The target is a sugar phosphate isomerase/epimerase from Alphaproteobacteria.

Target sequence: MHRGRRAGAHHRLRRRAGAGTVDGPADLNGVPAKFRGIALHTWTVDTTPLDAALAAAKAGGCDAVELRRIDFTRNANALDLVKQSGLPVACVGVEPGWIFSSKGEEQERLFGVFRESCQATVALGCPTLMSAMGPGSASLDEAVANMRRAGDIAGEFGLKLAVEYQFLHPVMKSLDIVRDAVRKADSGSVGLLLDAYHLQRGGRSGGAFEDVPAAEIFYVQFSDVPDAPPNGPPPVDRLPPGKGVADWSGLLRGLAAKNYTGYLSYEAPNPAHWARPAADVAREGAEAMRAEIGHAFGR

Starting binder sequence: MTIDLSSPENRRKFTNMIYFLAFMGAMYLKMFDEEDPEDVKKRATKALKESAKLYLKVEFGFSDEEVAGV

The predicted pose of the binder on its target:
Amino acid sequence: MHRGRRAGAHHRLRRRAGAGTVDGPADLNGVPAKFRGIALHTWTVDTTPLDAALAAAKAGGCDAVELRRIDFTRNANALDLVKQSGLPVACVGVEPGWIFSSKGEEQERLFGVFRESCQATVALGCPTLMSAMGPGSASLDEAVANMRRAGDIAGEFGLKLAVEYQFLHPVMKSLDIVRDAVRKADSGSVGLLLDAYHLQRGGRSGGAFEDVPAAEIFYVQFSDVPDAPPNGPPPVDRLPPGKGVADWSGLLRGLAAKNYTGYLSYEAPNPAHWARPAADVAREGAEAMRAEIGHAFGR
Amino acid sequence: MTIDLSSPENRRKFTNMIYFLAFMGAMYLKMFDEEDPEDVKKRATKALKESAKLYLKVEFGFSDEEVAGV
């Protein structure tokens, strides 16, 4: 299936012009930013219990949360806690439970787990799941078949499934390869997750995704990248916007040109963040991204 | 089977393989907190061996026969 352009309102966020201030009087947004809001990914505050992480997202000024399957398996009351928080859920990650590289008995078990994740995602009123490629021995063609199968399941629930390119994956080594696999899966329920960290590490700086059709971009995650090699597997060196080398104006303008109106999710695992109060970490990421949005669309 | 590590490209590929396998192992360790550790260990070991075989074939061009003992 060829993806058509989404019929969406084209919006840009503008910084208010003024003599040396970005905090002018109640300017409600001279050019509307059409991003849905900023979500806190629970890995950013991974050492904080879920109930406190939800409270921290609210106190930090995040508009939503992104959850993972692990939040549900570690918290028998996770659904109740999330509903009581009143926070929208931007996306549910399948981790641990990645499905695309699986085969054999593990494949069948993981697809059963995936169906459970779809049920939980619907129960949260969340429209979107995500999965990276994950471990396993599936060939490229087998991964495509897994994407198609997962898309059929997600479609049964009315859900979208965002596939994340990760720069270290040995088979899916580039955004081009992941995109080609998603296209071959040919599912209206399967599209791409653009993660700014992985794009930058993989050589796709700023807005260097103009070759990706708007209709294929289902979800976006962000964190900044230090001017250094990754600090290990997994890389937990992720920074708030403006503290690393990412080109945020380029990325944000690129998303706006695609009419992306979804959430921007702050996924910034880092021991430095885990050593701080979760509300302060959430606030730092949200304020930094809002500042970059103001800069990208101001003046 | 041998890998020529005097090649900078092969050193990069080998390093990436080690990082990928370590990352997957770290993610499987998180599963111990929520599932039967012995079952997770068994499944993780099998998955990591199969991932290593795939990586050796894709990145270094080894045949099925060459990786059969991995």
């Amino acid at each position: 299936m060829h993806r058509g352009r989404r019929a969406g309102a084209h919006h840009r966020l503008r910084r208010r012009a003024g003599a040396g201030t970005v905090d002018g009087p109640a300017d409600l947004n001279g050019v509307p930013a059409k991003f849905r809001g900023i979500a806190l990914h629970t890995w950013t505050v991974d050492t904080t219990p879920l109930d406190a992480a939800l409270a921290a997202a609210k106190a930090g000024g995040c508009d939503a949360v992104e959850l993972r399957r692990i939040d549900f398996t570690r918290n028998a009351n996770a659904l109740d806690l999330v509903k009581q928080s009143g926070l929208p859920v931007a996306c549910v990650g399948v981790e641990p439970g990645w499905i695309f590289s699986s085969k054999g008995e593990e494949q069948e078990r993981l697809f059963g787990v995936f169906r459970e994740s779809c049920q939980a995602t619907v129960a949260l009123g969340c429209p979107t799941l995500m999965s990276a490629m994950g471990p396993g021995s599936a060939s490229l063609d087998e991964a495509v078949a897994n994407m198609r199968r997962a898309g059929d399941i997600a479609g049964e629930f009315g859900l979208k499934l965002a596939v994340e390119y990760q720069f270290l994956h040995p088979v899916m080594k580039s955004l081009d390869i992941v995109r080609d696999a998603v296209r071959k899966a040919d599912s209206g329920s399967v599209g791409l997750l653009l993660d700014a960290y992985h794009l930058q590490r993989g050589g796709r700086s700023g807005g260097a995704f103009e070759d990706v059709p708007a209709a294929e971009i289902f979800y976006v995650q962000f964190s900044d990248v230090p001017d250094a090699p990754p600090n290990g597997p997994p890389p937990v060196d992720r920074l708030p916007p403006g503290k690393g080398v990412a080109d945020w104006s380029g990325l944000l303008r690129g998303l706006a040109a695609k009419n992306y109106t979804g959430y921007l999710s702050y996924e910034a695992p880092n021991p430095a963040h885990w050593a701080r109060p979760a509300a302060d970490v959430a606030r730092e990421g949200a304020e930094a991204m809002r500042a970059e949005i103001g800069h990208a669309f101001g003046r | 089977m041998t890998i020529d590590l005097s090649s900078p490209e092969n050193r990069r590929k080998f390093t990436n393989m080690i990082y990928f396998l370590a990352f997957m192992g770290a993610m499987y360790l998180k599963m111990f907190d929520e599932e039967d550790p012995e079952d997770v260990k068994k499944r993780a070991t099998k998955a990591l061996k199969e991932s290593a075989k795939l990586y050796l074939k894709v990145e270094f061009g080894f045949s099925d026969e060459e990786v059969a003992g991995v």

Every structure described here, and every gain, loss or lack of change, is a computed estimate rather than a measurement.

## Trial 1: position 43

The first mutation is arginine 43 to aspartate, in the binder's second helix. Arg43 forms a salt bridge with the target's Glu106 and rests against Arg109, despite their like charges.

The variant ranks worse, and the starting design stays. It cannot be placed reliably on the target, so any explanation is an inference: aspartate might seem to suit Arg109, but it is short and cannot keep the bridge to Glu106.

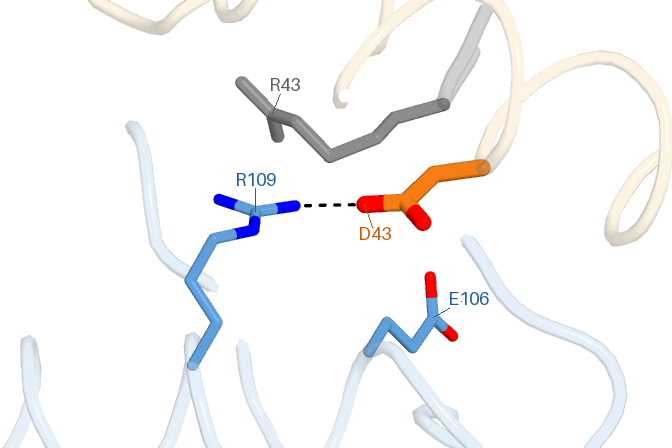
Arginine 43 to aspartate near Glu106 and Arg109, with the old side chain in gray, the new one in orange and target residues in blue. Dashes in these pictures mark polar contacts in a single prediction; a bond that most other predictions lack is treated as absent in the text.

## Trial 2: positions 14 and 59

This trial pairs phenylalanine 14 to tyrosine, in the first helix, with glutamate 59 to asparagine, in the second. Phe14 has no consistent target contact, while Glu59 lies against the target's Lys173 in a salt bridge.

The pair ranks far better and becomes the best design so far. Tyr14 also makes no lasting contact, but Asn59 hydrogen bonds to both Lys173 and the backbone of the target's Pro170. The binder shifts, its Thr15 reaching Pro233 and its Asn16 bonding to the Leu168 backbone, while its Phe23 and Tyr28 lose proline contacts. An amide can both donate and accept hydrogen bonds, which plausibly suits this loop, though neither mutation is tested alone.

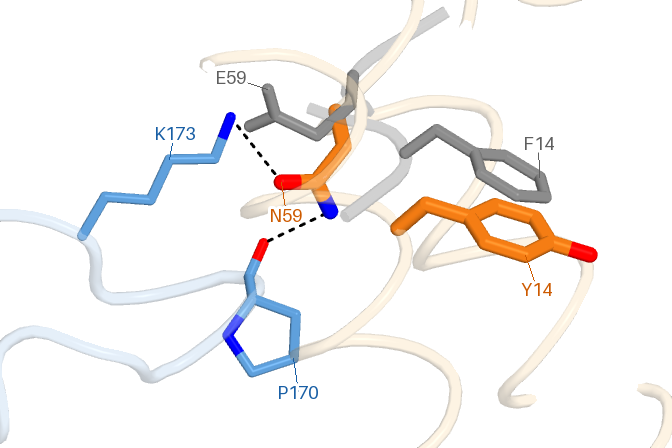
Glutamate 59 to asparagine and phenylalanine 14 to tyrosine, with the target's Pro170 and Lys173.

## Trial 3: position 50

Glutamate 50 to tyrosine changes a second-helix residue that only grazes the target's Ser137.

This design ranks far worse and is dropped. No dependable binding arrangement emerges. The loss of so light a contact does not explain the result, though glutamate may matter for its charge or its support of the helix.

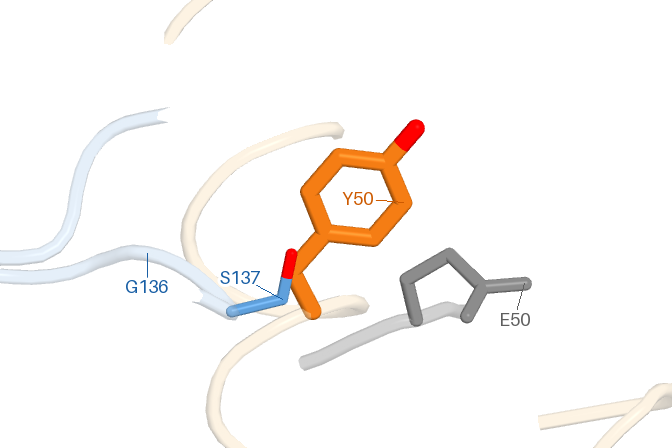
Glutamate 50 to tyrosine beside the target's Gly136 and Ser137.

## Trial 4: positions 43 and 55

The mutations are arginine 43 to threonine and tyrosine 55 to tryptophan. Arg43 bridges to the target's Glu106, and Tyr55 lies against Pro170 and Val171 while hydrogen bonding to the Gly136 backbone.

Together they rank far worse than the best design so far, and the binder's placement becomes uncertain. Threonine cannot form the salt bridge, and tryptophan is bulkier than tyrosine and lacks its hydroxyl. Either change could be responsible.

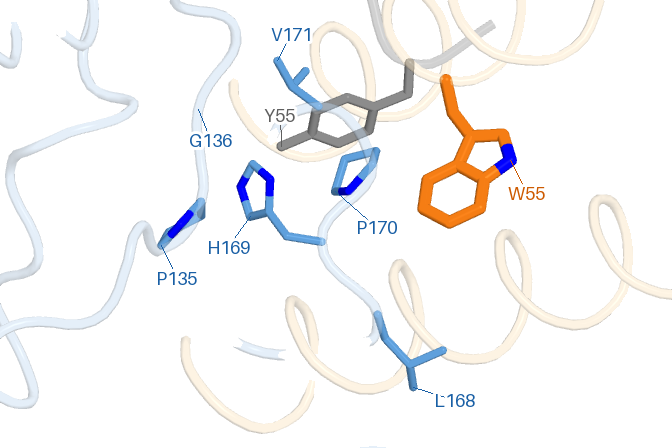
Tyrosine 55 to tryptophan among the target's Pro135, Gly136, Pro170 and Val171.

## Trial 5: position 19

Tyrosine 19 to asparagine replaces a first-helix ring that rests on the target's Pro233 and Pro234.

The result ranks worse, so Tyr19 stays. Asn19 reaches only Pro233, and as the binder moves, its Phe23 gains Pro234 but loses Trp98. A small amide probably covers this proline-rich loop less well than a flat aromatic ring.

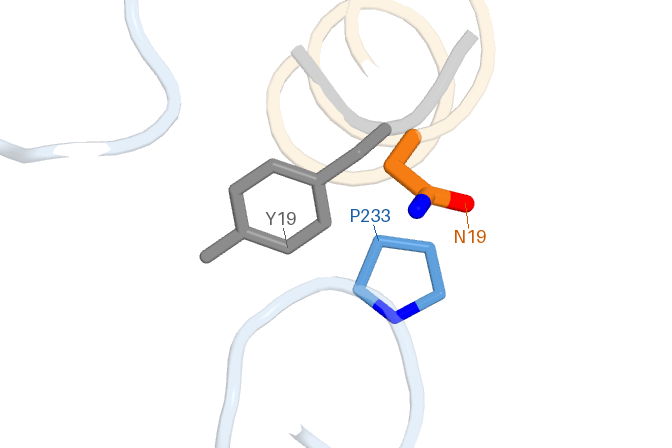
Tyrosine 19 to asparagine at the target's Pro233, with the old binder laid onto the new pose.

## Trial 6: positions 15 and 50

Here threonine 15 to serine accompanies glutamate 50 to alanine. Thr15 touches the target's Pro233, and Glu50 brushes Ser137.

The combination ranks far worse and is set aside. Ser15, a methyl group smaller, loses the proline, while Ala50 still just reaches Ser137. The binder's Phe20 also loses Gly134 and its Val58 loses a backbone hydrogen bond to Lys173, although new contacts form at Pro96 and Gly136. Both designs lacking Glu50 fare badly, hinting at a role beyond its contacts, but Ser15 may contribute here.

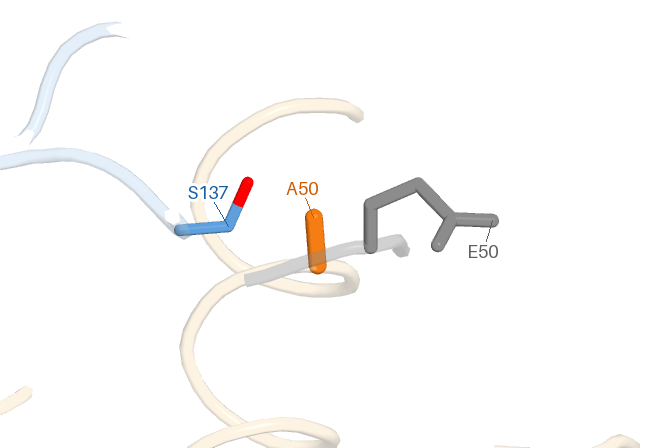
Glutamate 50 to alanine next to the target's Ser137.

## Trial 7: positions 51 and 59

Serine 51 to glutamine and asparagine 59 to methionine both alter the second helix. Ser51 sits against the target's Ser137 and hydrogen bonds to its backbone, and Asn59 bonds to Pro170 and Lys173.

This variant ranks far worse and is not kept. With no trustworthy model of the complex, the cause is open: glutamine may be too long for the space by the loop, and methionine cannot reproduce the amide's hydrogen bonds.

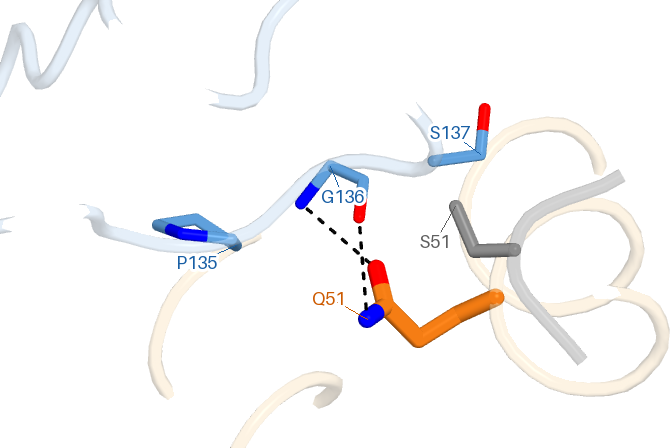
Serine 51 to glutamine by the target's Pro135, Gly136 and Ser137.

## Trial 8: position 55

Tyrosine 55 to glutamate is tried alone. The tyrosine links two target loops, with its ring on Pro170 and Val171 and a hydrogen bond to Gly136.

A far worse rank follows, so Tyr55 remains. The binder finds no well-defined position, probably because a carboxylate replaces neither the ring's nonpolar surface nor the hydroxyl's ability to donate a hydrogen bond.

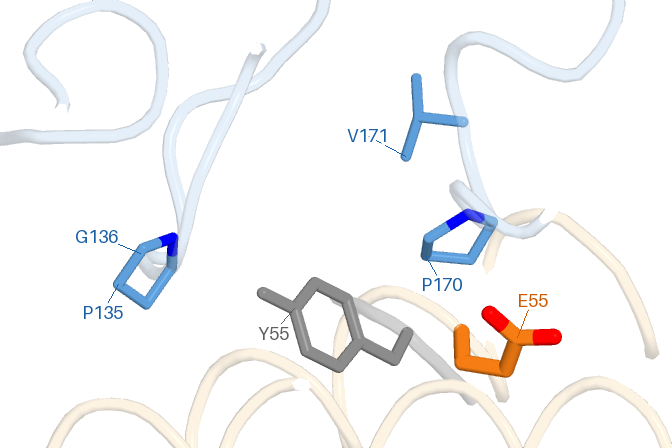
Tyrosine 55 to glutamate near the target's Pro135, Gly136, Pro170 and Val171.

## Trial 9: positions 20 and 55

Phenylalanine 20 to histidine comes with tyrosine 55 to phenylalanine. From the first helix, Phe20 contacts the target's Gly134, Pro135, Leu168, His169 and Pro170, and Tyr55 spans the same two loops.

The design ranks far worse and is discarded. Its placement is again unreliable. Histidine brings polarity into a largely nonpolar patch, and phenylalanine lacks the hydroxyl. All three replacements of Tyr55 accompany large drops, consistent with a need for both ring and hydroxyl, but only glutamate is tested alone.

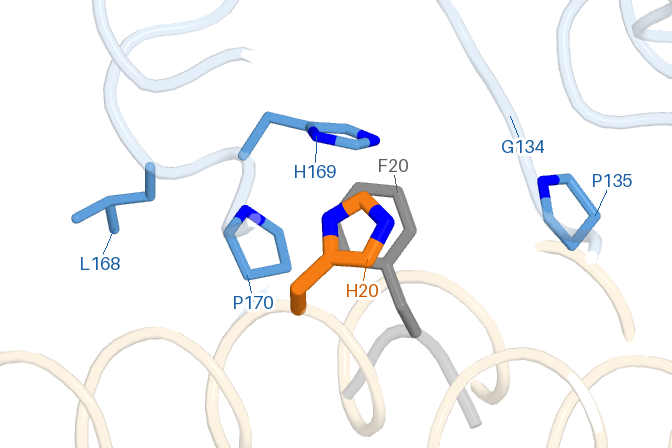
Phenylalanine 20 to histidine amid the target's Gly134, Pro135, Leu168, His169 and Pro170.

## Trial 10: position 33

Aspartate 33 to glutamate lengthens a side chain in the loop between the binder's helices. In the best design so far, Asp33 has no regular target contact.

The variant ranks better and is carried forward. Glu33 forms a salt bridge with the target's Arg74, a contact Asp33 had in the starting design, and the extra methylene likely puts the charge back within reach. The binder also shifts: its Phe23 regains Pro233 and Pro234 and its Met24 meets Trp98, while Thr15 and Asn16 lose the contacts gained in trial 2.

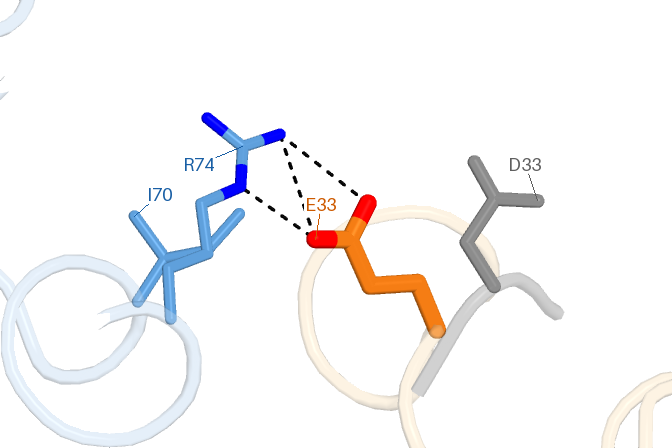
Aspartate 33 to glutamate near the target's Ile70 and Arg74, with the old binder laid onto the new pose.

## Trial 11: position 32

Phenylalanine 32 to tryptophan enlarges a ring at the end of the first helix, nestled against the target's Arg69, Pro96, Leu110 and Val113.

It ranks worse, and Phe32 is retained. Trp32 holds none of those contacts, and the binder moves, giving up the contacts Phe23 and Met24 had just gained. The pocket seems too small for the double ring.

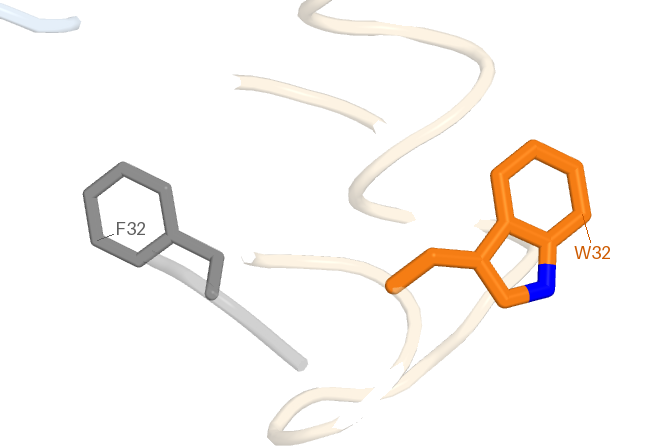
Phenylalanine 32 to tryptophan, with the old binder laid onto the new pose and no target residue close enough to draw.

## Trial 12: positions 23 and 43

This trial combines phenylalanine 23 to valine with arginine 43 to lysine. Phe23, in the first helix, touches the target's Trp43, Pro233 and Pro234, and the binder's Arg43 meets Glu106 and Arg109.

The pair ranks far worse and is left behind. Val23 keeps the prolines but loses Trp43, Lys43 has no persistent partner, and the displaced binder's Phe20 leaves Gly134 and Pro135. Positive charge alone seems insufficient to hold Glu106, although the smaller residue at 23 could also explain the shift and the drop.

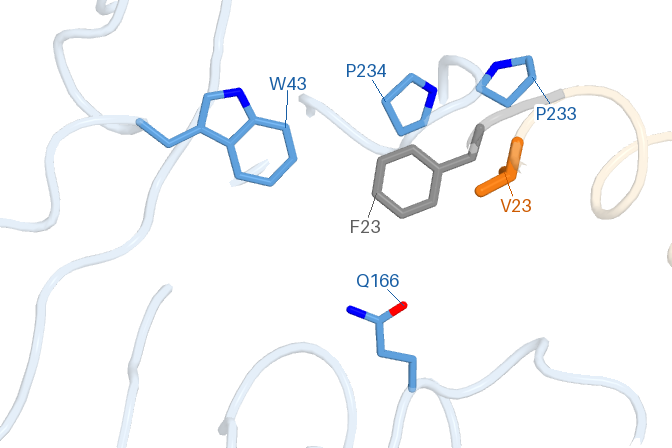
Phenylalanine 23 to valine with the target's Trp43, Gln166, Pro233 and Pro234.

## Trial 13: positions 26 and 34

Alanine 26 to lysine is joined by glutamate 34 to aspartate. Ala26, in the first helix, has no stable target contact, while Glu34, in the loop, forms a salt bridge with the target's Arg69 and touches Thr73.

The new design ranks better, and both mutations are kept. Lys26 hydrogen bonds to the Pro233 backbone, and Asp34 keeps Thr73 but loses the salt bridge. The binder's Tyr19 gains Gly232 and a hydrogen bond to the Asn231 backbone, while its Phe23 leaves Pro233. Fuller engagement of this loop may outweigh the lost bridge, but the two mutations' effects cannot be separated.

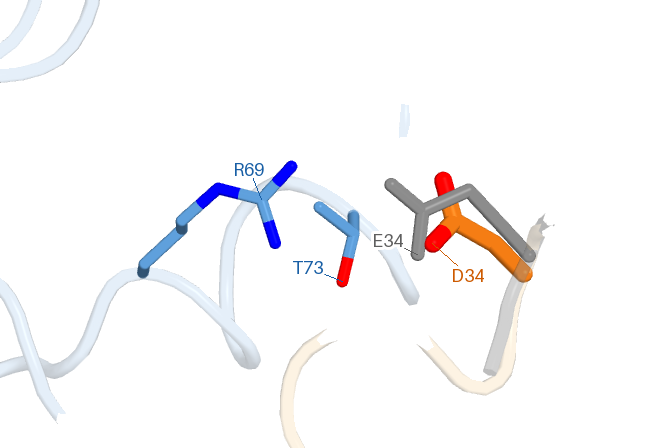
Glutamate 34 to aspartate near the target's Arg69 and Thr73.

## Trial 14: positions 52 and 54

Alanine 52 to glutamate and leucine 54 to glutamate add two acids to the second helix. Ala52 makes no sustained target contact, and Leu54 leans on the target's Ser137.

This ranks far worse, leaving the best design so far in place. Glu52 finds no partner, Glu54 touches Ser139 instead, and the binder shifts so that its Tyr19 loses Leu168 and Asn231. The added charges may disturb the helix or its seating, with neither mutation singled out.

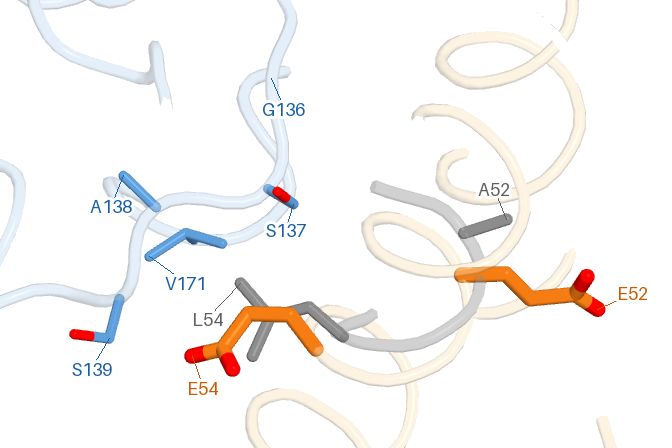
Leucine 54 to glutamate and alanine 52 to glutamate by the target's loop from Gly136 to Ser139 and its Val171.

## The resulting design

The overall best comes from trial 13 and carries Tyr14, Lys26, Glu33, Asp34 and Asn59. It ranks far better than the start, and its interface is predicted with confidence.

Final binder sequence: MTIDLSSPENRRKYTNMIYFLAFMGKMYLKMFEDEDPEDVKKRATKALKESAKLYLKVNFGFSDEEVAGV

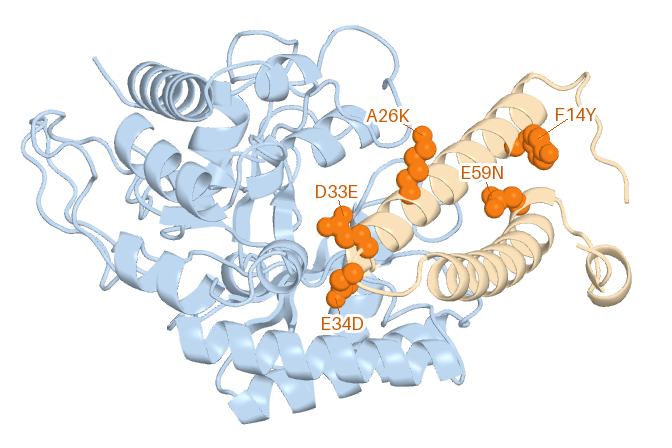
The whole final complex, with the target in pale blue, the binder in pale orange and side chains that differ from the start as orange spheres.

## What the target wants

The predictions favor aromatic binder residues on the target's proline-rich loops: Tyr19 and Phe23 along the stretch from Pro230 to Pro235, Phe20 between Pro135 and Pro170, and Tyr55 on Pro170 and Val171. Phe32 suits the pocket at Leu110 and Val113, and the binder's Met24, Tyr28 and Leu48 cover the target's Trp98.

Around these, they favor polar side chains of suitable reach, with Arg43 for the target's Glu106 and Glu33 for its Arg74. Lys26, Ser51 and Asn59 each bond to target backbone, though none is tested in isolation.

They disfavor asparagine at binder position 19, tryptophan at 32 and acids at 43 or 55. Replacing Glu50 also looks risky despite its slight contact, as does adding acids at 52 and 54 together.